Q: The target is an archaeal TusA family sulfurtransferase: MVEVLDCKGMMCPMPIVQLAKKMRTMKVGDELELLSDDVGSREDVPSWCQRTGNQLVEAKESGGVFSYRIRKLK

The starting binder is a nanobody: QVQLQESGGGLVQAGGSLRLSCAASGNLSNIFRMGWYRQAPGKERELVAGIHSNGNTFYADSVKGRFTISRDNAKNTVYLQMNSLKPEDTAVYYCAVIKFDEDDEDTFSTYWGQGTQVTVSS

Co-folded model of the target and the binder:
């Protein structure tokens, strides 16, 4: 089950804060989709995934909205 | 607690260059990234450039190819080299540090400098 975490309108680092909070409630193997319209997320999200050991499965960008699909590995 | 001291702003003609500096002091452990934001009159503050603790850099599309962020780890100082300046670059530029909380790595704190004015005349 993939939940959508809508962080549009949030300035960095707020999307990462919300991502971290949501990940604590998820099970290993679960995925979520993070939405952001902040350009800083383009590097913050991959960097967060690398630091925490979770997988950035897919990153997309359309119309000023960034979509990240992230799988919990730990 | 992190203290940030910006410098290097000023008045410059279009096409010119400026170099901003941001010296950081205080508790500098667990930094996620350092960077620059700017705020023009009547607009919201926007991210300009950042450098992550692993050395990766990023830029807003509006400044790519013109601005370069760099870091001097020995001085805990971040620089923003701004070339080919345009009137639309006129803003107050703020240095920012984002760090993880030492007690809870899921919590971030953002620290801001006081800002330095950059004015680009036509």
């Amino acid at each position: 089950m993939v939940e959508v975490l809508d962080c549009k309108g949030m300035m960095c680092p707020m999307p990462i804060v919300q991502l971290a909070k949501k990940m604590r409630t998820m099970k290993v193997g679960d995925e979520l989709e993070l939405l952001s319209d902040d350009v800083g997320s383009r590097e913050d999200v991959p960097s967060w995934c690398q630091r925490t050991g979770n997988q950035l499965v897919e990153a997309k960008e359309s119309g000023g909205v960034f979509s990240y699909r992230i799988r919990k590995l730990k | 607690q992190v203290q940030l001291q910006e410098s290097g702003g000023g008045l410059v003609q279009a096409g010119g260059s400026l170099r901003l500096s941001c010296a950081a002091s205080g508790n500098l452990s667990n930094i996620f990234r350092m960077g620059w934001y700017r705020q023009a009159p009547g607009k919201e503050r926007e991210l300009v450039a950042g450098i992550h603790s692993n050395g990766n850099t990023f830029y807003a599309d509006s400044v790519k190819g013109r601005f370069t962020i760099s870091r001097d780890n020995a001085k805990n100082t971040v620089y923003l080299q701004m070339n080919s300046l345009k009137p639309e670059d006129t803003a107050v530029y703020y240095c920012a540090v984002i760090k993880f909380d030492e007690d809870d790595e899921d919590t971030f704190s953002t620290y801001w400098g006081q800002g330095t004015q950059v004015t680009v005349s036509s």

Which site are we discussing?

A: The target's loop from M11 to P13, and helical surfaces spanning I16 to R24 and G40 to T52. All structures and binding effects here are computed, so they may be mistaken. Numbering runs sequentially along each chain, without an antibody scheme, and swaps are always in the binder.

Q: The starting design has no reliable placement, so no contacts can be assigned. Does R33→T/F58→M/I98→A/E105→F, spanning all the CDR loops, leave the target bound more firmly?

A: No, less firmly, by prediction. This mutant also lacks a reliable placement, so contacts cannot explain the decline. The start remains the working design.

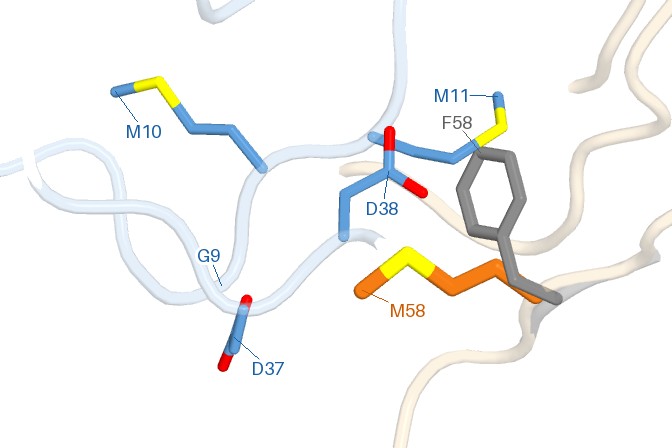
F58→M near target M10, M11 and D37, with the old binder overlaid on the new pose, the old side chain gray, the new orange and target residues blue. Throughout, dashed lines are the polar contacts of just the one model drawn; a bond that most other predictions lack is treated as absent in the text.

Q: Should I expect D106→G/F108→L/T110→V, at CDR3 positions with no assigned contacts, to leave binding intact or change it?

A: Expect a large change for the better, and this becomes the working design. A defined complex emerges: G106 makes a backbone hydrogen bond to target W48, L108 rests against target I16, and V110 against target P13. Aliphatic side chains plausibly suit this nonpolar patch, though no swap can be credited alone.

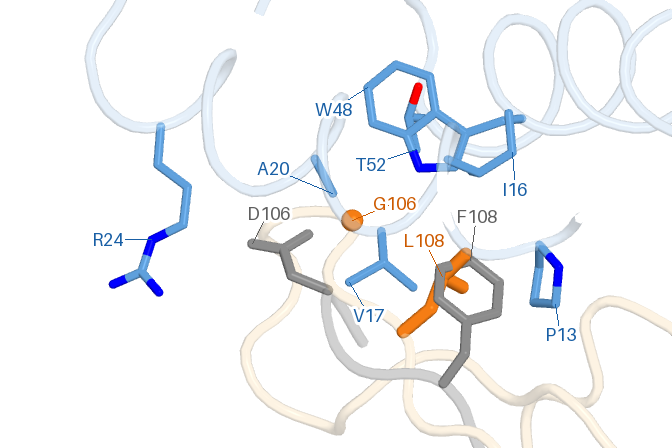
F108→L and D106→G near target I16, V17 and W48.

Q: Binder R33 in CDR1 forms a salt bridge with target D44, while I98 and V110 touch target P13. Is binding diminished in R33→K/I98→F/V110→A?

A: Yes, predicted binding is greatly diminished. K33 keeps the bridge and F98 still meets P13, but A110 seems too short to reach it. Despite gains elsewhere, binder framework residues Y37 and R45 lose contacts with target C12 and M11, suggesting that the fit around this loop is disturbed.

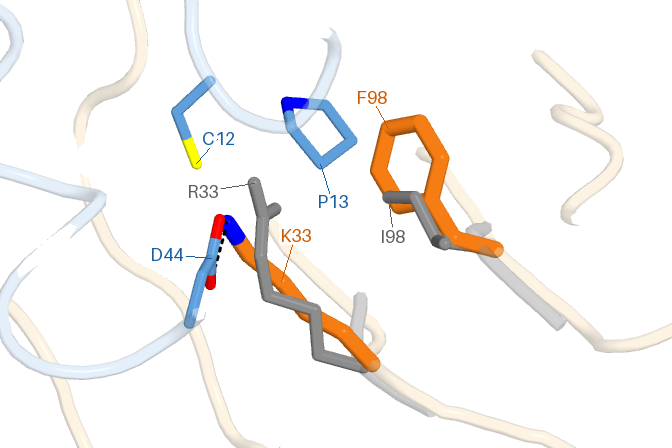
R33→K and I98→F beside target C12, P13 and D44.

Q: In CDR2, H52 touches target E43 and hydrogen-bonds to D44. Binder N54 and CDR3's D104 have no lasting contacts. Does H52→F/N54→D/D104→E bind more tightly than the working design?

A: Yes, it is predicted to bind more tightly, and all these swaps carry forward. F52 gives up the hydrogen bond and lies against target E43 and S47, while D54 stays free. E104 forms a salt bridge with target R24, probably because glutamate reaches farther than aspartate. Binder F32 also gains contact with target I16 and R51.

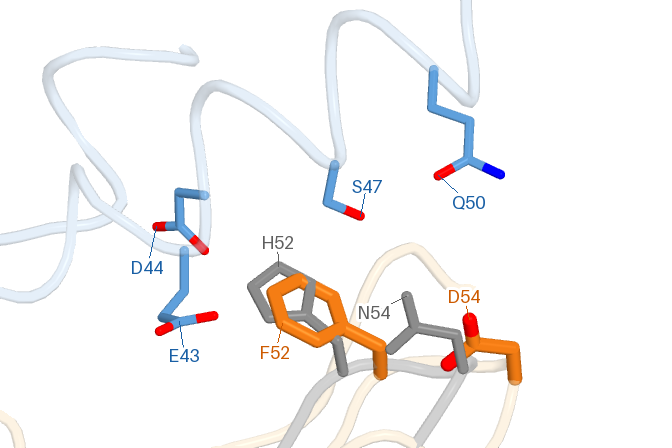
H52→F and N54→D near target E43, D44 and S47.

Q: F32 in CDR1 now spans target I16, D44, S47, W48 and R51, with I98 and V110 still on P13. If F32→L/I98→L/V110→I were made, would binding suffer?

A: Yes, predicted binding would suffer. L98 and I110 still touch P13, but L32 retains only S47 and R51. Leucine may fill the space between the target's helices less well than a broad ring.

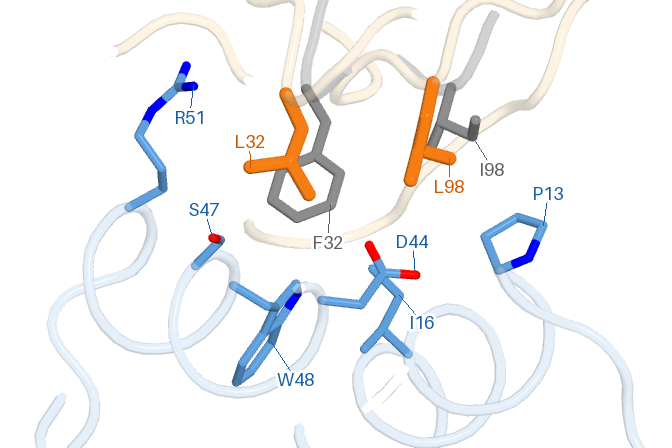
F32→L and I98→L with target P13, I16, W48 and R51.

Q: I'm curious whether F32→Y/R33→S/F52→Y/S53→R gives a firmer hold. It alters both those rings, the bridge to target D44, and S53's hydrogen bond to target R51.

A: No, the modelled hold is far less firm, and the binder has no dependable placement. Serine cannot form the salt bridge, and arginine at 53 may repel R51, but these causes are only guesses.

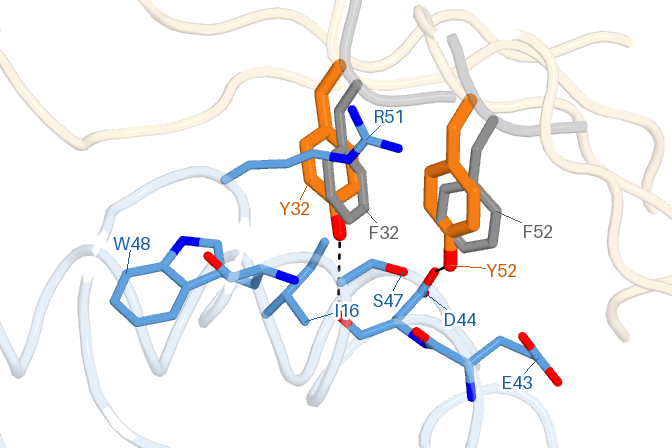
F32→Y and F52→Y near target E43, D44, W48 and R51.

Q: F52 lies on target E43 and S47, G106 bonds to W48, and T107 touches A20 and R24. Should I expect F52→H/G106→D/T107→D to change binding?

A: Expect a change for the worse. H52 regains its hydrogen bond to target D44, D107 pairs with R24, and D106 keeps the backbone bond, which therefore doesn't require glycine. However, binder F32 loses target I16 and L108 loses W48. The added polar contacts may not repay that lost nonpolar burial.

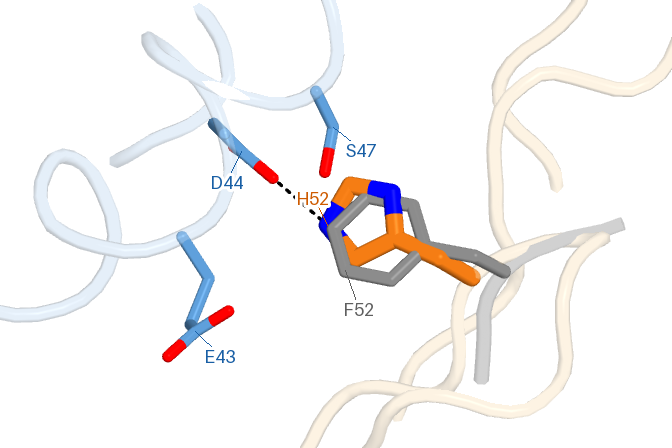
F52→H beside target E43, D44 and S47.

Q: Is binding diminished in F32→T/F52→D/F100→L/L108→V? Besides the rings at 32 and 52, it changes CDR3's F100, against target R51 and T52, and L108, against I16 and W48.

A: Yes, severely in the prediction, which finds no trustworthy arrangement. Every swap shrinks a nonpolar contact residue, and D52 would bring negative charge near target E43 and D44. Either could contribute.

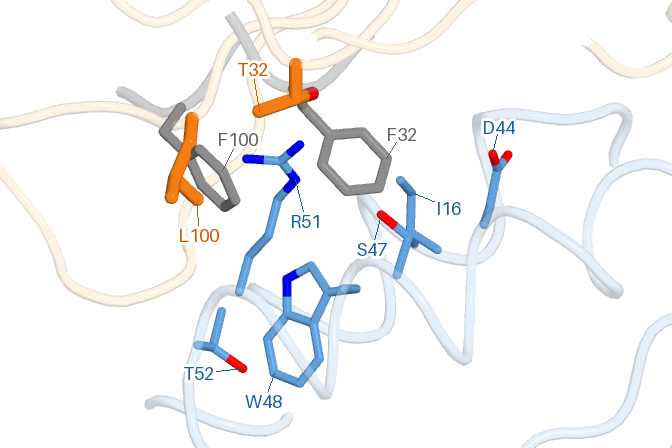
F32→T and F100→L near target I16, W48, R51 and T52.

Q: Binder I31 hydrogen-bonds through its backbone to target R51, which F32, S53 and F100 also contact. Does I31→V/F32→V/S53→E/F100→D bind more tightly?

A: No, predicted binding is much weaker. D100 forms a salt bridge with R51, but V31 and E53 disengage, and V32 touches only R51. Binder E104 and T107 also lose target R24. A new charge pair apparently cannot replace the rings and hydrogen bonds around R51.

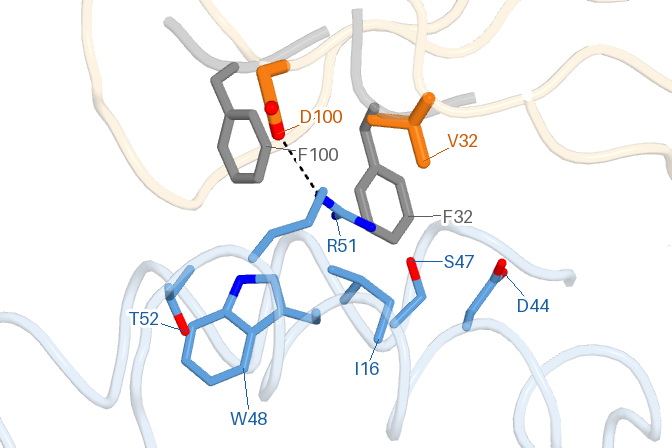
F32→V and F100→D near target W48, R51 and T52.

Q: If R33→F/F52→I/I98→P/F100→Y were made, would binding suffer? Those positions touch target D44, E43 and S47, P13, and R51 and T52, respectively.

A: Yes, it is predicted to suffer badly, leaving the binder's position uncertain. F33 cannot balance D44's charge, and proline may distort the base of CDR3, though the effects cannot be separated.

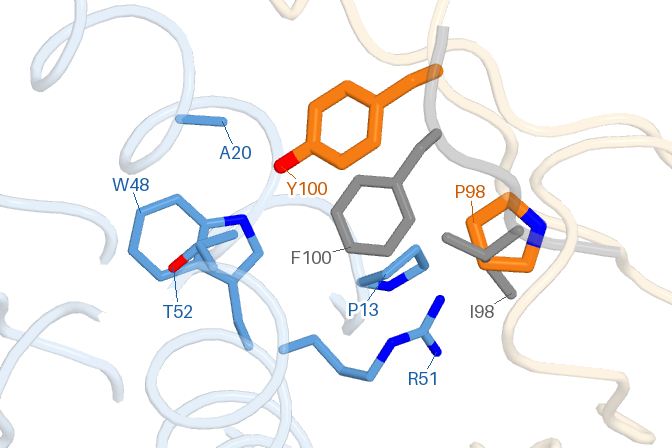
F100→Y and I98→P near target P13, R51 and T52, with the mutant overlaid on the earlier design's pose.

Q: I31 bonds to target R51, F52 covers E43 and S47, and F58 in CDR2 touches E43. Does I31→L/F52→N/F58→R leave the target bound more firmly?

A: No, far less firmly in the model. L31 only grazes R51, and N52 only brushes S47. R58 touches E43 without forming a salt bridge, and binder T107 loses target A20 and R24. Removing the CDR2 rings may loosen the wider fit.

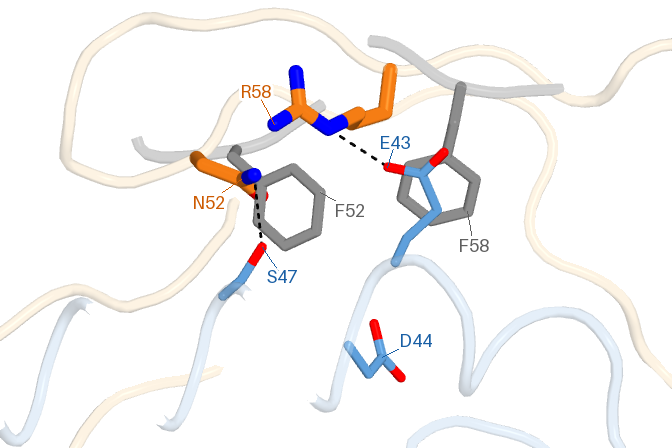
F58→R and F52→N beside target E43, D44 and S47.

Q: Should I expect I31→W/R33→F/I98→M/E104→S to leave binding intact? The old residues engage target R51, D44, P13 and R24, in that order.

A: Expect a large change for the worse, with no convincing complex. The salt bridges to D44 and R24 both become impossible, a plausible cause, although bulky W31 could also interfere.

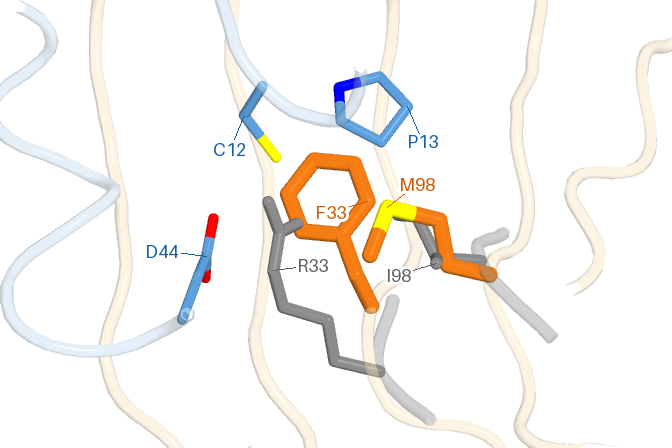
R33→F and I98→M near target C12, P13 and D44.

Q: Is binding diminished in F32→I/F52→Y/F58→Y/F100→L, which replaces the phenylalanines lying along the target helix from E43 to T52?

A: Yes, sharply by prediction, and no dependable placement remains. The replacements are still largely nonpolar, which suggests that shape matters here as well as hydrophobicity.

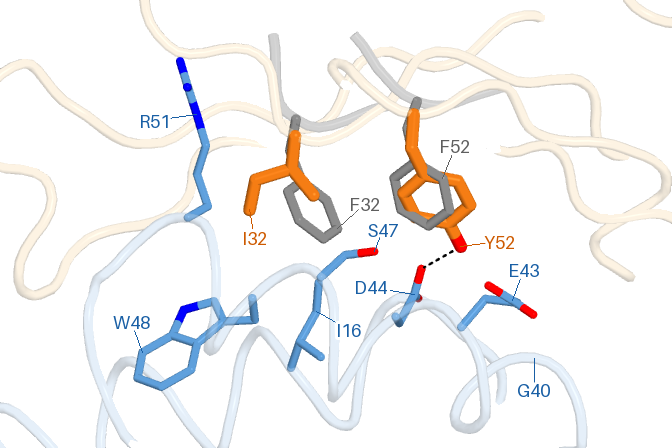
F32→I and F52→Y near target I16, E43, S47 and W48.

Q: F32 sits between the target's helices, F100 lies on R51 and T52, and G106 bonds to W48. Does F32→Y/F100→H/G106→M bind more tightly?

A: No, computed binding is far weaker. Y32 hydrogen-bonds to the backbone of target D44 and W48, and M106 touches W48, K72 and K74 but loses its backbone bond. H100 hardly reaches T52, binder S53 loses target R51, and L108 loses W48. The new contacts seem to come at the expense of the existing fit.

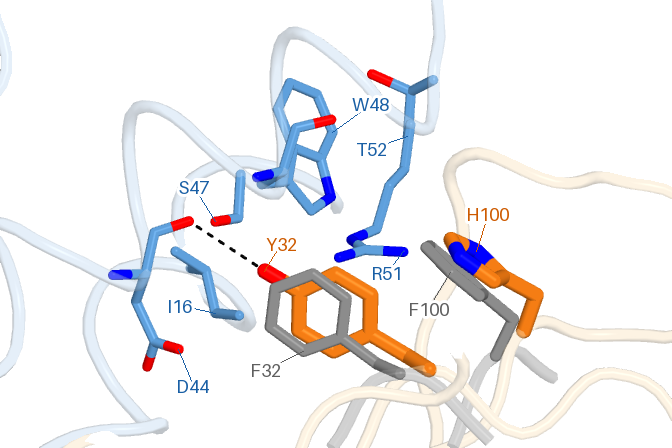
F32→Y and F100→H near target D44, W48, R51 and T52.

Q: T107 touches target A20 and R24, while M34 in CDR1 and K99 and S109 in CDR3 make no persistent target contacts. If M34→E/K99→L/T107→Q/S109→N were made, would binding suffer?

A: No, predicted binding would actually improve, making this the working design. Q107 rests on target A20 and hydrogen-bonds to its backbone, which suits a long side chain with an amide tip. Binder N30 gains a hydrogen bond to target R51, and L108 adds V17. E34, L99 and N109 stay off the target, so any contribution from them is probably indirect.

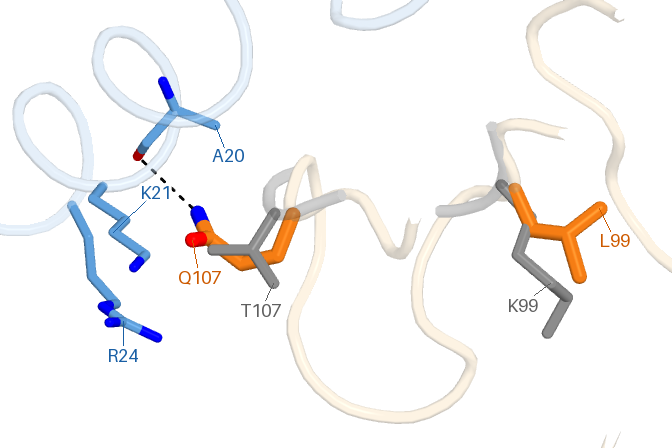
T107→Q and K99→L near target A20, K21 and R24.

Q: L108 now touches target I16, V17 and W48, with G106 on W48 and F100 on R51 and T52. Does F100→R/G106→Y/L108→S hold the target more firmly?

A: No, much less firmly by prediction, and the placement becomes uncertain. Serine would leave the nonpolar patch poorly covered, R100 may repel R51, and Y106 may crowd the loop.

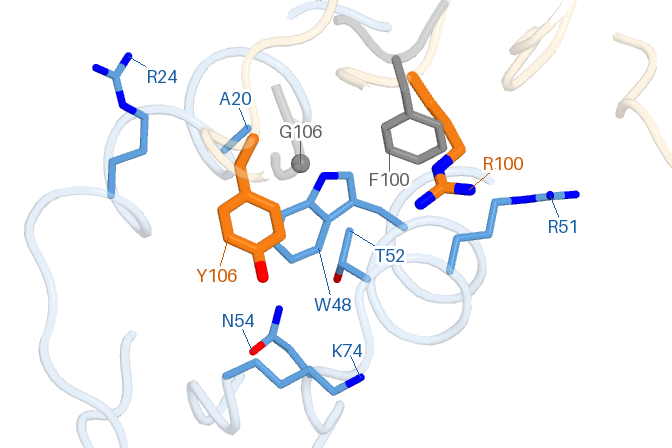
G106→Y and F100→R near target W48, R51 and T52.

Q: N30 bonds to target R51, F32 touches I16, D44, S47 and W48, F58 touches E43, and E104 pairs with R24. Should I expect N30→R/F32→I/F58→V/E104→R to change binding?

A: Expect it to become far worse, with no credible complex. The new arginines would face the target's own R51 and R24, so repulsion and the loss of the rings are both plausible causes.

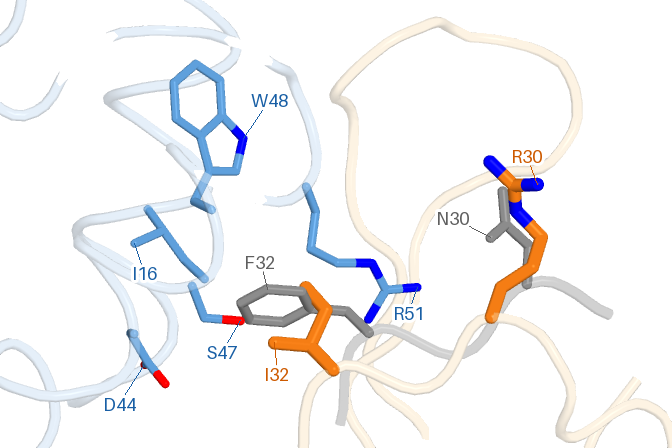
F32→I and N30→R near target I16, W48 and R51.

Q: Which design is best overall?

A: The one combining D106→G/F108→L/T110→V, H52→F/N54→D/D104→E and M34→E/K99→L/T107→Q/S109→N. It has a confidently modelled interface and far better predicted binding than the start.

Its sequence is: QVQLQESGGGLVQAGGSLRLSCAASGNLSNIFREGWYRQAPGKERELVAGIFSDGNTFYADSVKGRFTISRDNAKNTVYLQMNSLKPEDTAVYYCAVILFDEDEEGQLNVYWGQGTQVTVSS

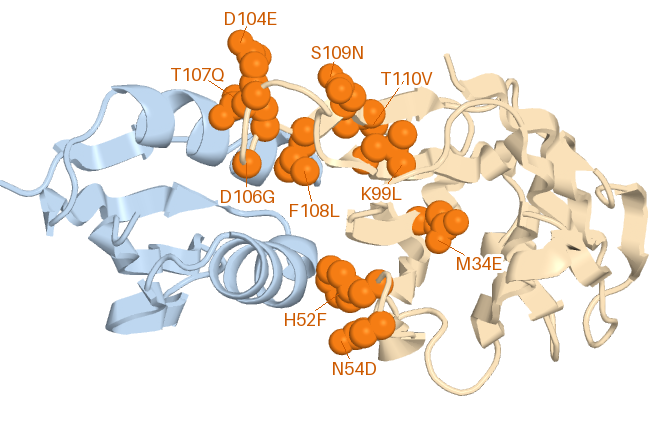
The final complex, with the target pale blue, the binder pale orange and side chains that differ from the start as orange spheres.

Q: What does this target want from a binder?

A: The predictions favor nonpolar contacts bordered by well-placed polar ones. Binder F32 fits between target I16 and W48, while F52, F58 and F100 cover the helix from E43 to T52. Aliphatic L108 suits target I16, V17 and W48, and I98 and V110 suit P13. Framework Y37, R45 and W112 meet the target's loop around M11.

For charge, they favor arginine at 33 opposite target D44 and glutamate at 104 opposite R24. Binder N30, S53 and the backbone of I31 hydrogen-bond to target R51, G106's backbone to W48, and Q107 to the backbone of A20.

They disfavor shrinking the nonpolar residues or adding hydroxyls to the rings, putting bulk at 106, placing positive charge near target R24 or R51, and trading a snug nonpolar fit for an extra polar bond. Because the swaps come in groups, each single-position preference remains an inference.